# Editing a minibinder against a PRD domain-containing protein

## The starting design

The design began as a 67-residue minibinder, two helices joined by a loop, directed at a PRD domain-containing protein from *Planifilum fimeticola*.

Target, possibly one domain of the protein: MLNLKAVEEIQHLIDTEETYCKMAETLRNHLRHVDPVKVVSDVKRCLGEVQARLNVAIPKGDLVGVVLHTCCMVDRLVSGDDSVSFKNKRQYIRERFPIYQTVREVFGTLEETYRIELSDDEICYLISFLDGAKREHDE

Starting binder: SDVDAAYERARRRLRRAHDAMQALIARKLVAAMPRRQADSLRRLVGELMAWVLELVERELERRYFAR

Co-folded model of the target and the binder:
Amino acid sequence: MLNLKAVEEIQHLIDTEETYCKMAETLRNHLRHVDPVKVVSDVKRCLGEVQARLNVAIPKGDLVGVVLHTCCMVDRLVSGDDSVSFKNKRQYIRERFPIYQTVREVFGTLEETYRIELSDDEICYLISFLDGAKREHDE
Amino acid sequence: SDVDAAYERARRRLRRAHDAMQALIARKLVAAMPRRQADSLRRLVGELMAWVLELVERELERRYFAR
């Protein structure tokens, strides 16, 4: 009981500049079309804006996956690879329309910066990470 | 000692929470990208999460033992 609270407090260290620098370093050998430092910075900014607008917090443990996924998504889309599909995306969006609008507006800045298009499939995957944030209290 | 026992309990809980987070992230990443990229990205997640675990365990140890 006491140990669980301490573990959660320490996991906040994941959302530090050192960790984002490590993410960029780790991505350097995997991204083909975008600068890893720049894209990590841009994604971090977008995630911060979405969390602020929706008044939600992504669990600090999930930040690694969300940033890595989104950076790889941008790199894929710059290369023209938009083959991702999300099952039942129309229903998923309908049930989460305010979240969908916020995510599309904020991440729309990446569309301009990188000259890419975010399909509803890609937006749905981004929302799916935020659904985890809303359920942080279950644990 | 009592402190050692409390530390080990906290460390085990931390590792379990970390392993659960890593498994969840891996499932979401596989679902969100083409299969040919999934394996190398799973390796990236593993590498980065191992580094995160070291950082968090070091801070946990400092909280229980170090100044």
């Amino acid at each position: 009981m006491l140990n669980l609270k301490a573990v959660e407090e320490i996991q906040h260290l994941i959302d530090t500049e050192e960790t984002y620098c490590k993410m960029a370093e780790t991505l350097r050998n995997h991204l083909r079309h975008v600068d890893p430092v720049k894209v990590v910075s841009d994604v971090k900014r977008c995630l911060g804006e979405v969390q602020a607008r929706l008044n939600v917090a992504i669990p600090k443990g999930d930040l690694v996956g969300v940033v890595l996924h989104t950076c790889c998504m941008v790199d894929r889309l710059v290369s023209g690879d938009d083959s991702v599909s999300f099952k039942n995306k129309r229903q998923y969006i309908r049930e989460r329309f305010p979240i969908y609008q916020t995510v599309r507006e904020v991440f729309g800045t990446l569309e301009e910066t990188y000259r890419i298009e975010l399909s509803d499939d890609e937006i749905c995957y981004l929302i799916s990470f935020l659904d985890g944030a809303k359920r942080e209290h279950d644990e | 000692s009592d402190v050692d026992a409390a530390y080990e309990r906290a460390r085990r809980r931390l590792r379990r929470a970390h392993d659960a987070m890593q498994a969840l992230i891996a499932r979401k990443l596989v679902a969100a990208m083409p299969r040919r990229q999934a394996d190398s990205l799973r390796r990236l997640v593993g590498e980065l999460m191992a580094w995160v675990l070291e950082l968090v365990e070091r801070e946990l140890e400092r909280r229980y033992f170090a100044r």

The binder's first helix rested Met21, Ile25 and Leu29 against the target's Gly61, Gly65 and His69, respectively. Its second helix laid Leu44, Leu48, Trp51 and Val52 along a helical target surface including Ile14, Thr19, Met23, Thr26 and Val64.

All structures and outcomes were computed, and none was confirmed by experiment. Each round edited the current lead, initially this design, and was compared with it.

## Round 1: glutamate 59 to leucine

This edit left predicted affinity about the same. In the second helix, Glu59 had packed against the target's Ile10 and Leu13, whereas leucine met only Leu13. A greasier side chain brought no evident benefit and was not kept.

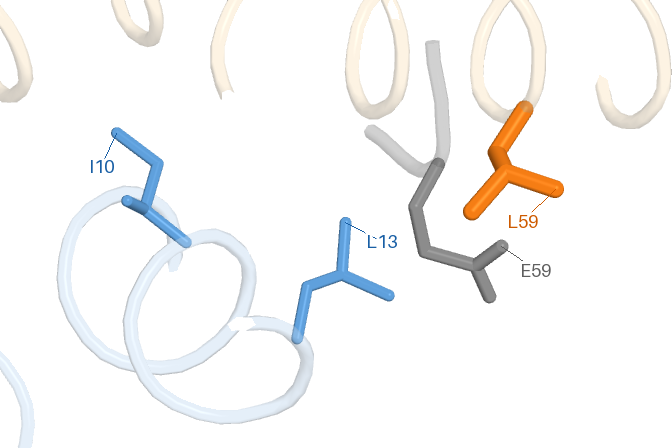
Glutamate 59 to leucine beside target Ile10 and Leu13, with the old side chain gray, the new one orange and target residues blue. Dashes in these pictures mark polar contacts in a single prediction; only those that persist from model to model count as bonds in the text.

## Round 2: tryptophan 51 to aspartate

The aspartate variant tied with the lead in silico and was set aside. Trp51 had covered the target's Glu18, Thr19 and Lys22. Aspartate retained Lys22 and hydrogen-bonded to target Thr26, perhaps offsetting the lost ring.

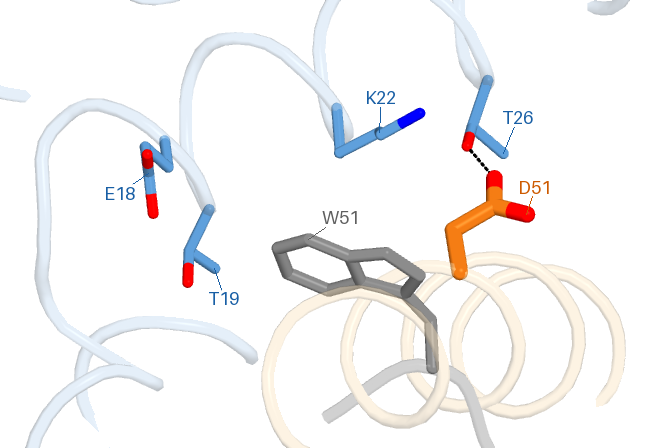
Tryptophan 51 to aspartate, with target Glu18, Thr19, Lys22 and Thr26.

## Round 3: isoleucine 25 to leucine and alanine 31 to valine

These first-helix edits were computed to be neutral and were dropped. Ile25 had packed on target Gly65, while leucine only grazed that area. Val31 lacked alanine's backbone hydrogen bond to target Tyr125, suggesting that bond was dispensable.

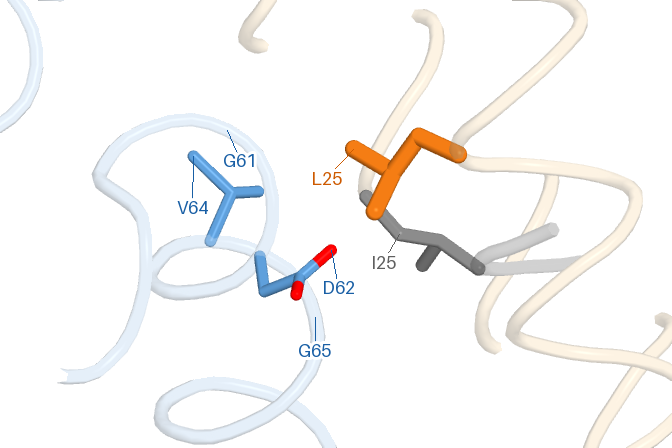
Isoleucine 25 to leucine, with target Gly61, Asp62, Val64 and Gly65.

## Round 4: glutamate 47 to arginine and leucine 48 to asparagine

The pair was expected to reduce affinity sharply and was discarded. No reliable pose emerged. Glu47 had only brushed target Thr26, but Leu48 had nestled among the target's Lys22, Met23, Val64 and Leu68. A polar amide in that greasy pocket was the likelier cause, though neither edit was tried alone.

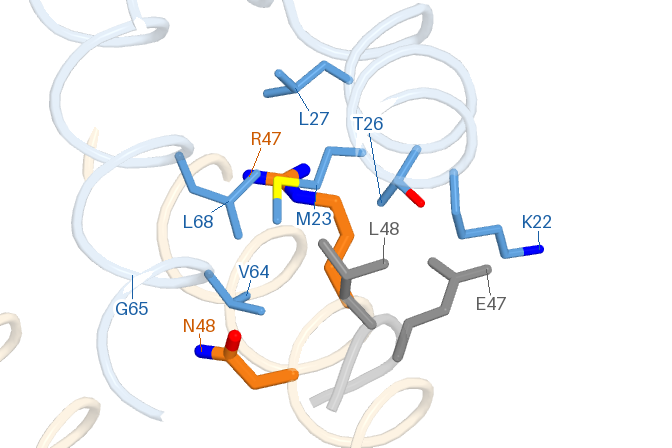
Leucine 48 to asparagine and glutamate 47 to arginine, overlaid on the earlier pose near target Lys22, Met23, Thr26, Val64 and Leu68.

## Round 5: alanine 32 to tyrosine

Predicted binding hardly moved, so alanine stayed. At the end of the first helix, Ala32 had touched target Tyr125, and tyrosine leaned on target Ser128 instead. The ring apparently just traded partners.

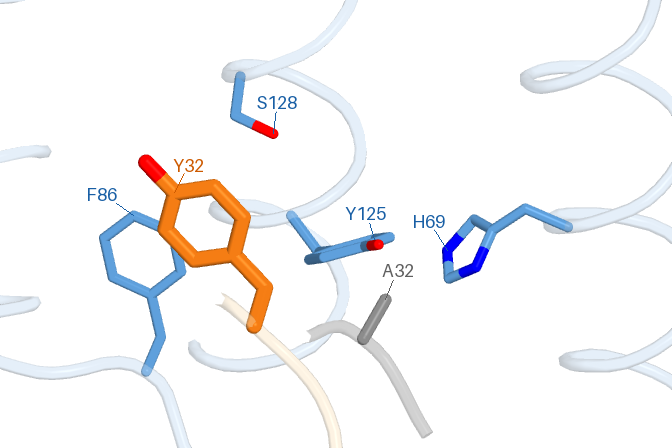
Alanine 32 to tyrosine, with target His69, Phe86, Tyr125 and Ser128.

## Round 6: alanine 32 to glutamate and arginine 36 to glutamate

This variant was a much poorer predicted binder and was rejected. It had no dependable pose. Ala32 had packed on target Tyr125, while Arg36 had no stable partner. Adding negative charge near the target's acidic Asp81 and Asp82 loop may have caused repulsion.

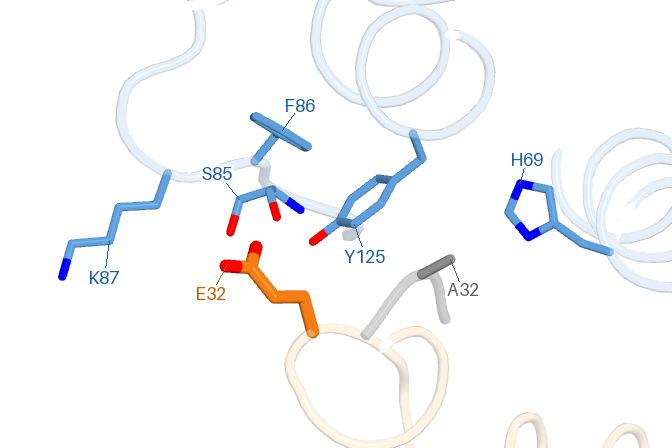
Alanine 32 to glutamate, overlaid on the earlier pose near target His69, Phe86, Lys87 and Tyr125.

## Round 7: arginine 13 to glutamate and glutamine 37 to arginine

Together these edits were expected to enhance affinity, and the variant became the current lead. Arg13 had grazed target Leu4, and glutamate made no lasting contact. Gln37 had skimmed the target's Arg76 and Asp81, and arginine only brushed target His30. These contacts did not explain the gain, although binder Met33 newly packed on target Cys72, and binder Leu44 on target Leu27 and Leu68.

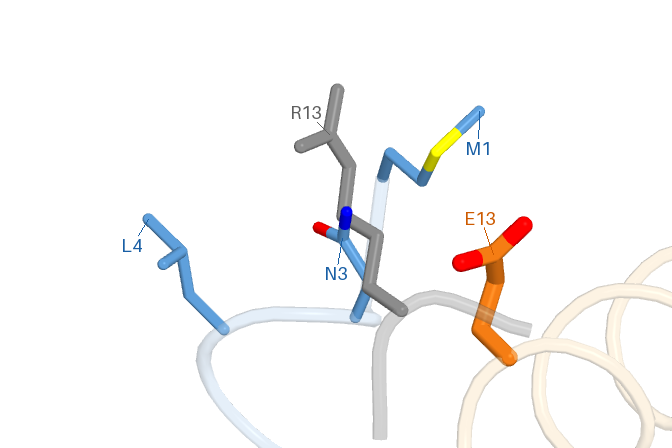
Arginine 13 to glutamate, with target Met1, Asn3 and Leu4.

## Round 8: leucine 14 to glutamate

The edit was expected neither to help nor to hurt, and was not kept. In the first helix, Leu14 had lacked a consistent partner. The pose shifted, and glutamate packed on target Ala6 while approaching the like-charged target Glu9, effects that may have cancelled.

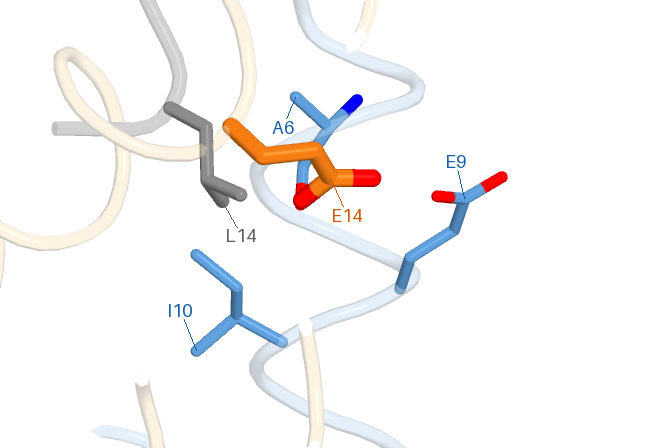
Leucine 14 to glutamate, with target Ala6, Glu9 and Ile10.

## Round 9: leucine 14 to glutamate and arginine 63 to tyrosine

This combination underperformed badly in silico and was abandoned. No trustworthy pose was found. Since Glu14 alone had been tolerated, adding Tyr63 evidently tipped the balance. Arg63, late in the second helix, had only grazed target Glu9, but its positive charge may have offset repulsion between that residue and binder Glu14.

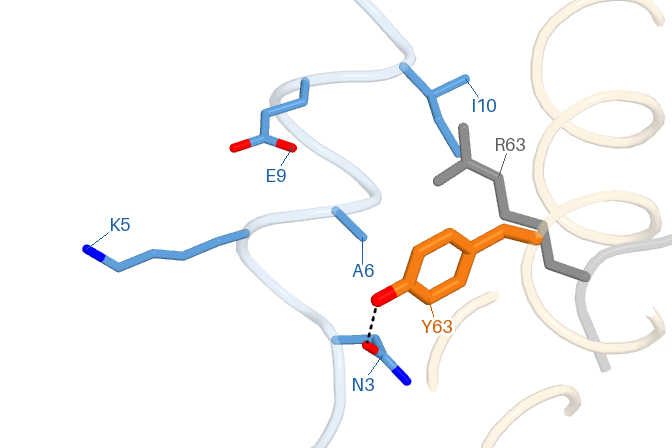
Arginine 63 to tyrosine, with target Asn3, Lys5, Ala6, Glu9 and Ile10.

## Round 10: leucine 48 to phenylalanine

Phenylalanine was computed to be strongly favorable and entered the current lead. It preserved leucine's contacts with the target's Lys22, Met23 and Val64, and reached Thr19 in place of Leu68. The broad ring probably filled this largely nonpolar pocket better. In the other helix, binder Leu29 gained packing on the target's Gly65 and Phe129.

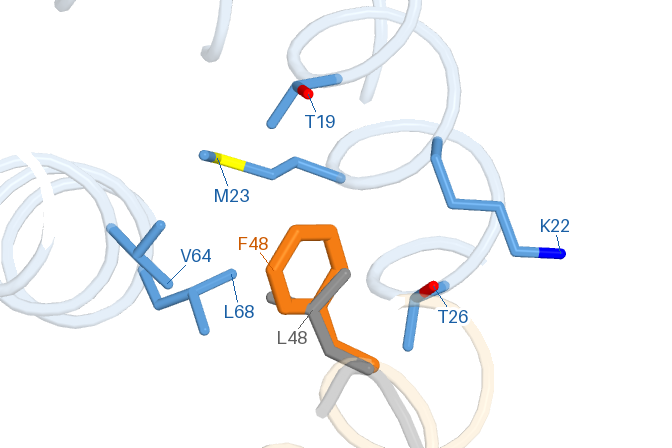
Leucine 48 to phenylalanine, with target Thr19, Lys22, Met23, Val64 and Leu68.

## Round 11: proline 34 to asparagine and serine 40 to asparagine

These edits were expected to hurt greatly, and the lead stood. From the loop, Pro34 had packed against the target's Arg76, Asp82 and Val84, while Ser40 had merely brushed target His30. Neither asparagine held a contact, and binder residues 28, 29 and 31 also lost interactions. Proline's rigid ring may have organized this region, though its edit was not isolated.

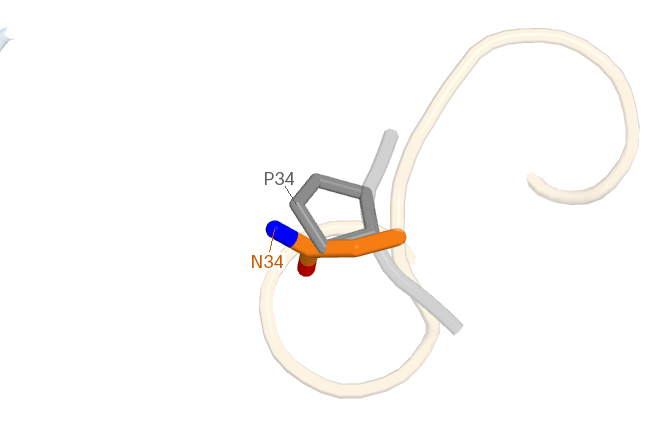
Proline 34 to asparagine, with the old binder overlaid on the new pose and no target residue near enough to draw.

## Round 12: methionine 33 to histidine and arginine 36 to serine

The result was a better predicted binder and became the current lead. In the loop, Met33 had packed on the target's Cys72, Met73 and Arg76. Histidine still met Cys72 and Met73, added packing on target His69, and hydrogen-bonded to His69 and Arg76. Serine gave up the salt bridges Arg36 had by then formed with the target's Asp81 and Asp82. A polar ring plausibly suited this mixed site, but the credit belonged to the pair.

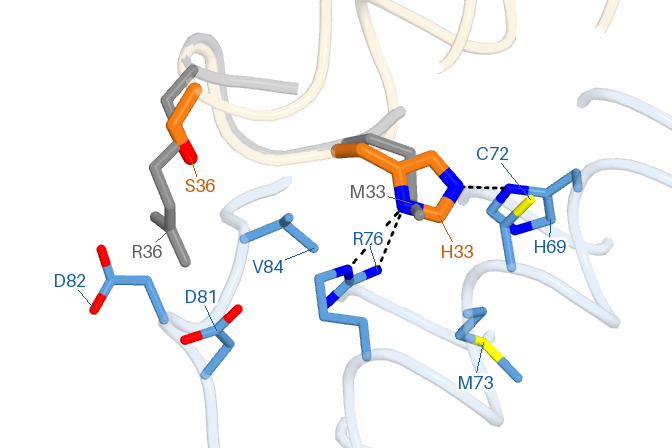
Methionine 33 to histidine and arginine 36 to serine, with target His69, Cys72, Met73, Arg76, Asp81 and Asp82.

## Round 13: glutamate 47 to tyrosine and glutamate 59 to serine

The variant matched the lead in silico and was not adopted. Glu47 had hydrogen-bonded to target His30, whereas tyrosine only skimmed target Thr26. Ser59 touched target Leu13 as glutamate had. Neither acid appeared essential.

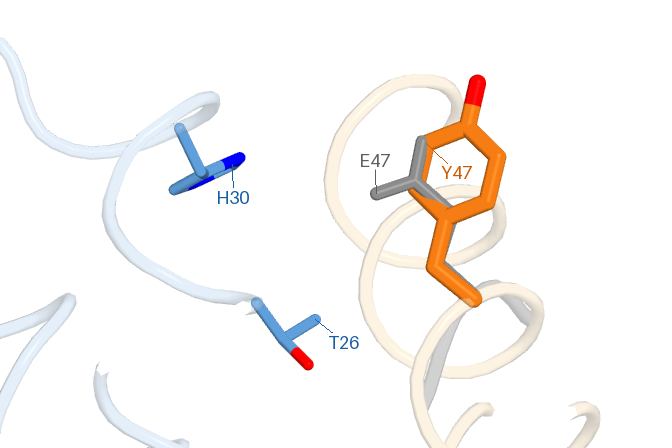
Glutamate 47 to tyrosine, with target Thr26 and His30.

## Round 14: leucine 44 to histidine and arginine 63 to tyrosine

The pair was computed to be unfavorable and was dropped. His44 kept leucine's contacts with the target's Thr26, Leu27 and His30 and added Leu68, but placed a polar ring against nonpolar side chains. Tyr63 lost arginine's salt bridge to target Glu9. Either edit could have contributed.

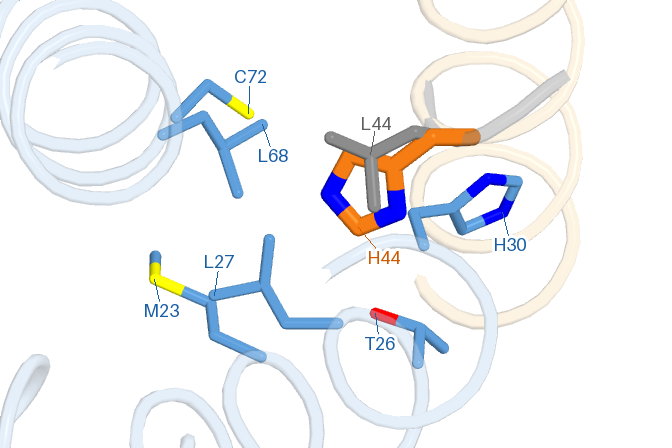
Leucine 44 to histidine, with target Thr26, Leu27, His30 and Leu68.

## Round 15: lysine 28 to tyrosine and phenylalanine 48 to valine

A large reduction in affinity was expected, so the lead was retained. The binder adopted a different pose. Lys28 had rested on target Phe129, whereas tyrosine packed on the target's His69, Val84 and Tyr125 and hydrogen-bonded to its Arg76 and Glu122. Val48 lost the target's Thr19 and Lys22 while gaining Thr26. Valine probably underfilled the pocket, although Tyr28 may also have drawn the binder out of place.

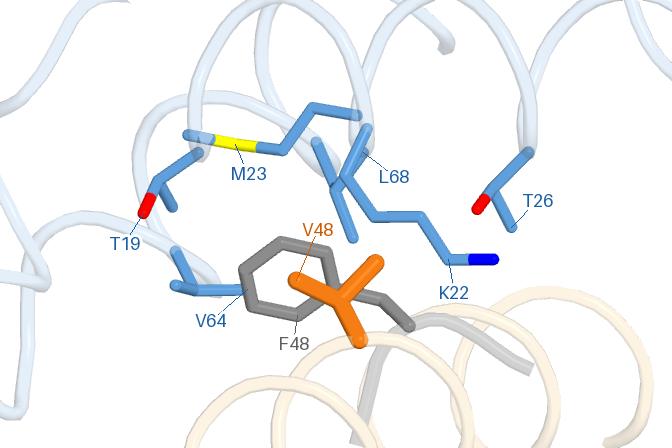
Phenylalanine 48 to valine, with target Thr19, Lys22, Met23, Thr26 and Val64.

## Round 16: arginine 63 to lysine

Predicted affinity was essentially unchanged, and arginine stayed. Lysine lost the salt bridge to target Glu9 but preserved the charge, suggesting that the bridge itself mattered little.

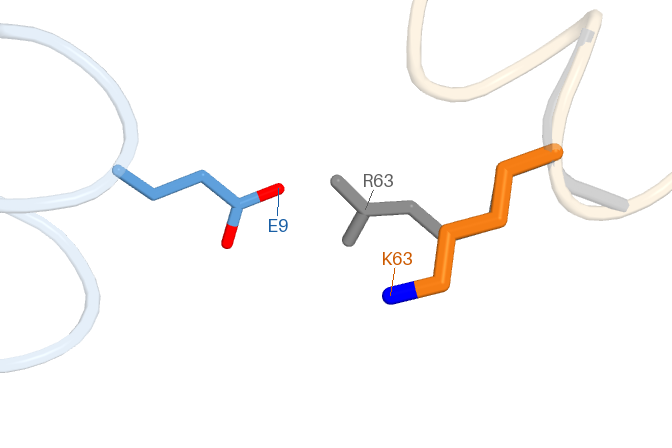
Arginine 63 to lysine, with target Glu9.

## Round 17: leucine 44 to asparagine and valine 52 to isoleucine

This variant underperformed in silico and was not kept. Asn44 hydrogen-bonded to target Thr26 and still touched His30, but lost leucine's packing on target Leu27. Val52 had packed on target Ile14, which isoleucine only grazed. Weaker nonpolar packing at either position could explain the decline.

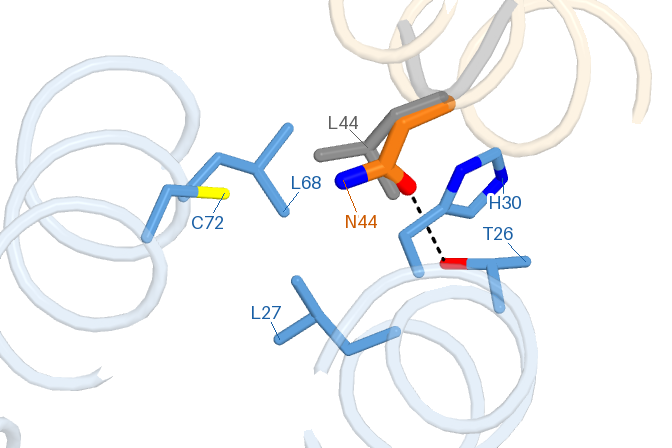
Leucine 44 to asparagine, with target Thr26, Leu27 and His30.

## The final design

The best design came from round 12 and was a far better predicted binder than the start, with a confidently modelled interface. It carried Glu13, His33, Ser36, Arg37 and Phe48.

Final binder: SDVDAAYERARRELRRAHDAMQALIARKLVAAHPRSRADSLRRLVGEFMAWVLELVERELERRYFAR

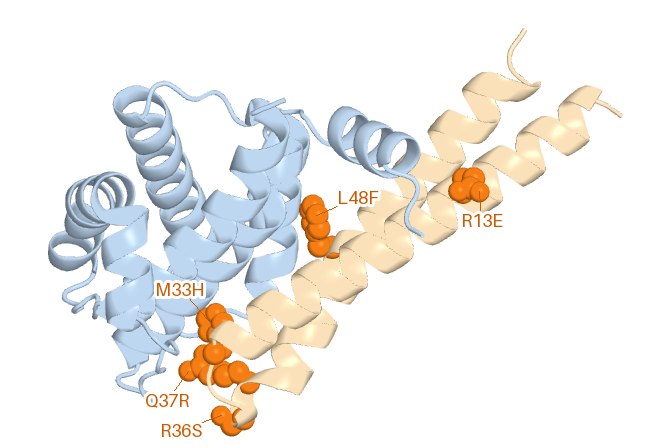
The final complex, with the target pale blue, the binder pale orange and side chains that differ from the start as orange spheres.

## What this target wants from a binder

Above all, the predictions favored a large hydrophobic side chain at binder position 48, against the target's Thr19, Lys22, Met23 and Val64. Phenylalanine gave the only gain traceable to a single edit. Evidence from paired edits also supported keeping Leu44 against target Leu27 and Val52 against target Ile14.

In the loop, the predictions favored rigid Pro34 and a side chain at 33 that could both pack and hydrogen-bond near the target's His69 and Arg76, with histidine arriving alongside Ser36. Glu13 and Arg37 helped as a pair, and in the final model they engaged target Asn3 and Asp81, respectively. Either arginine or lysine served at 63, while positions 51 and 59 tolerated quite different chemistry.

The predictions argued against small or polar residues at 48, polar residues at 44, glutamates at 32 and 36 together, and tyrosine at 63. Each of these warnings rested on paired edits, so the individual costs remained uncertain.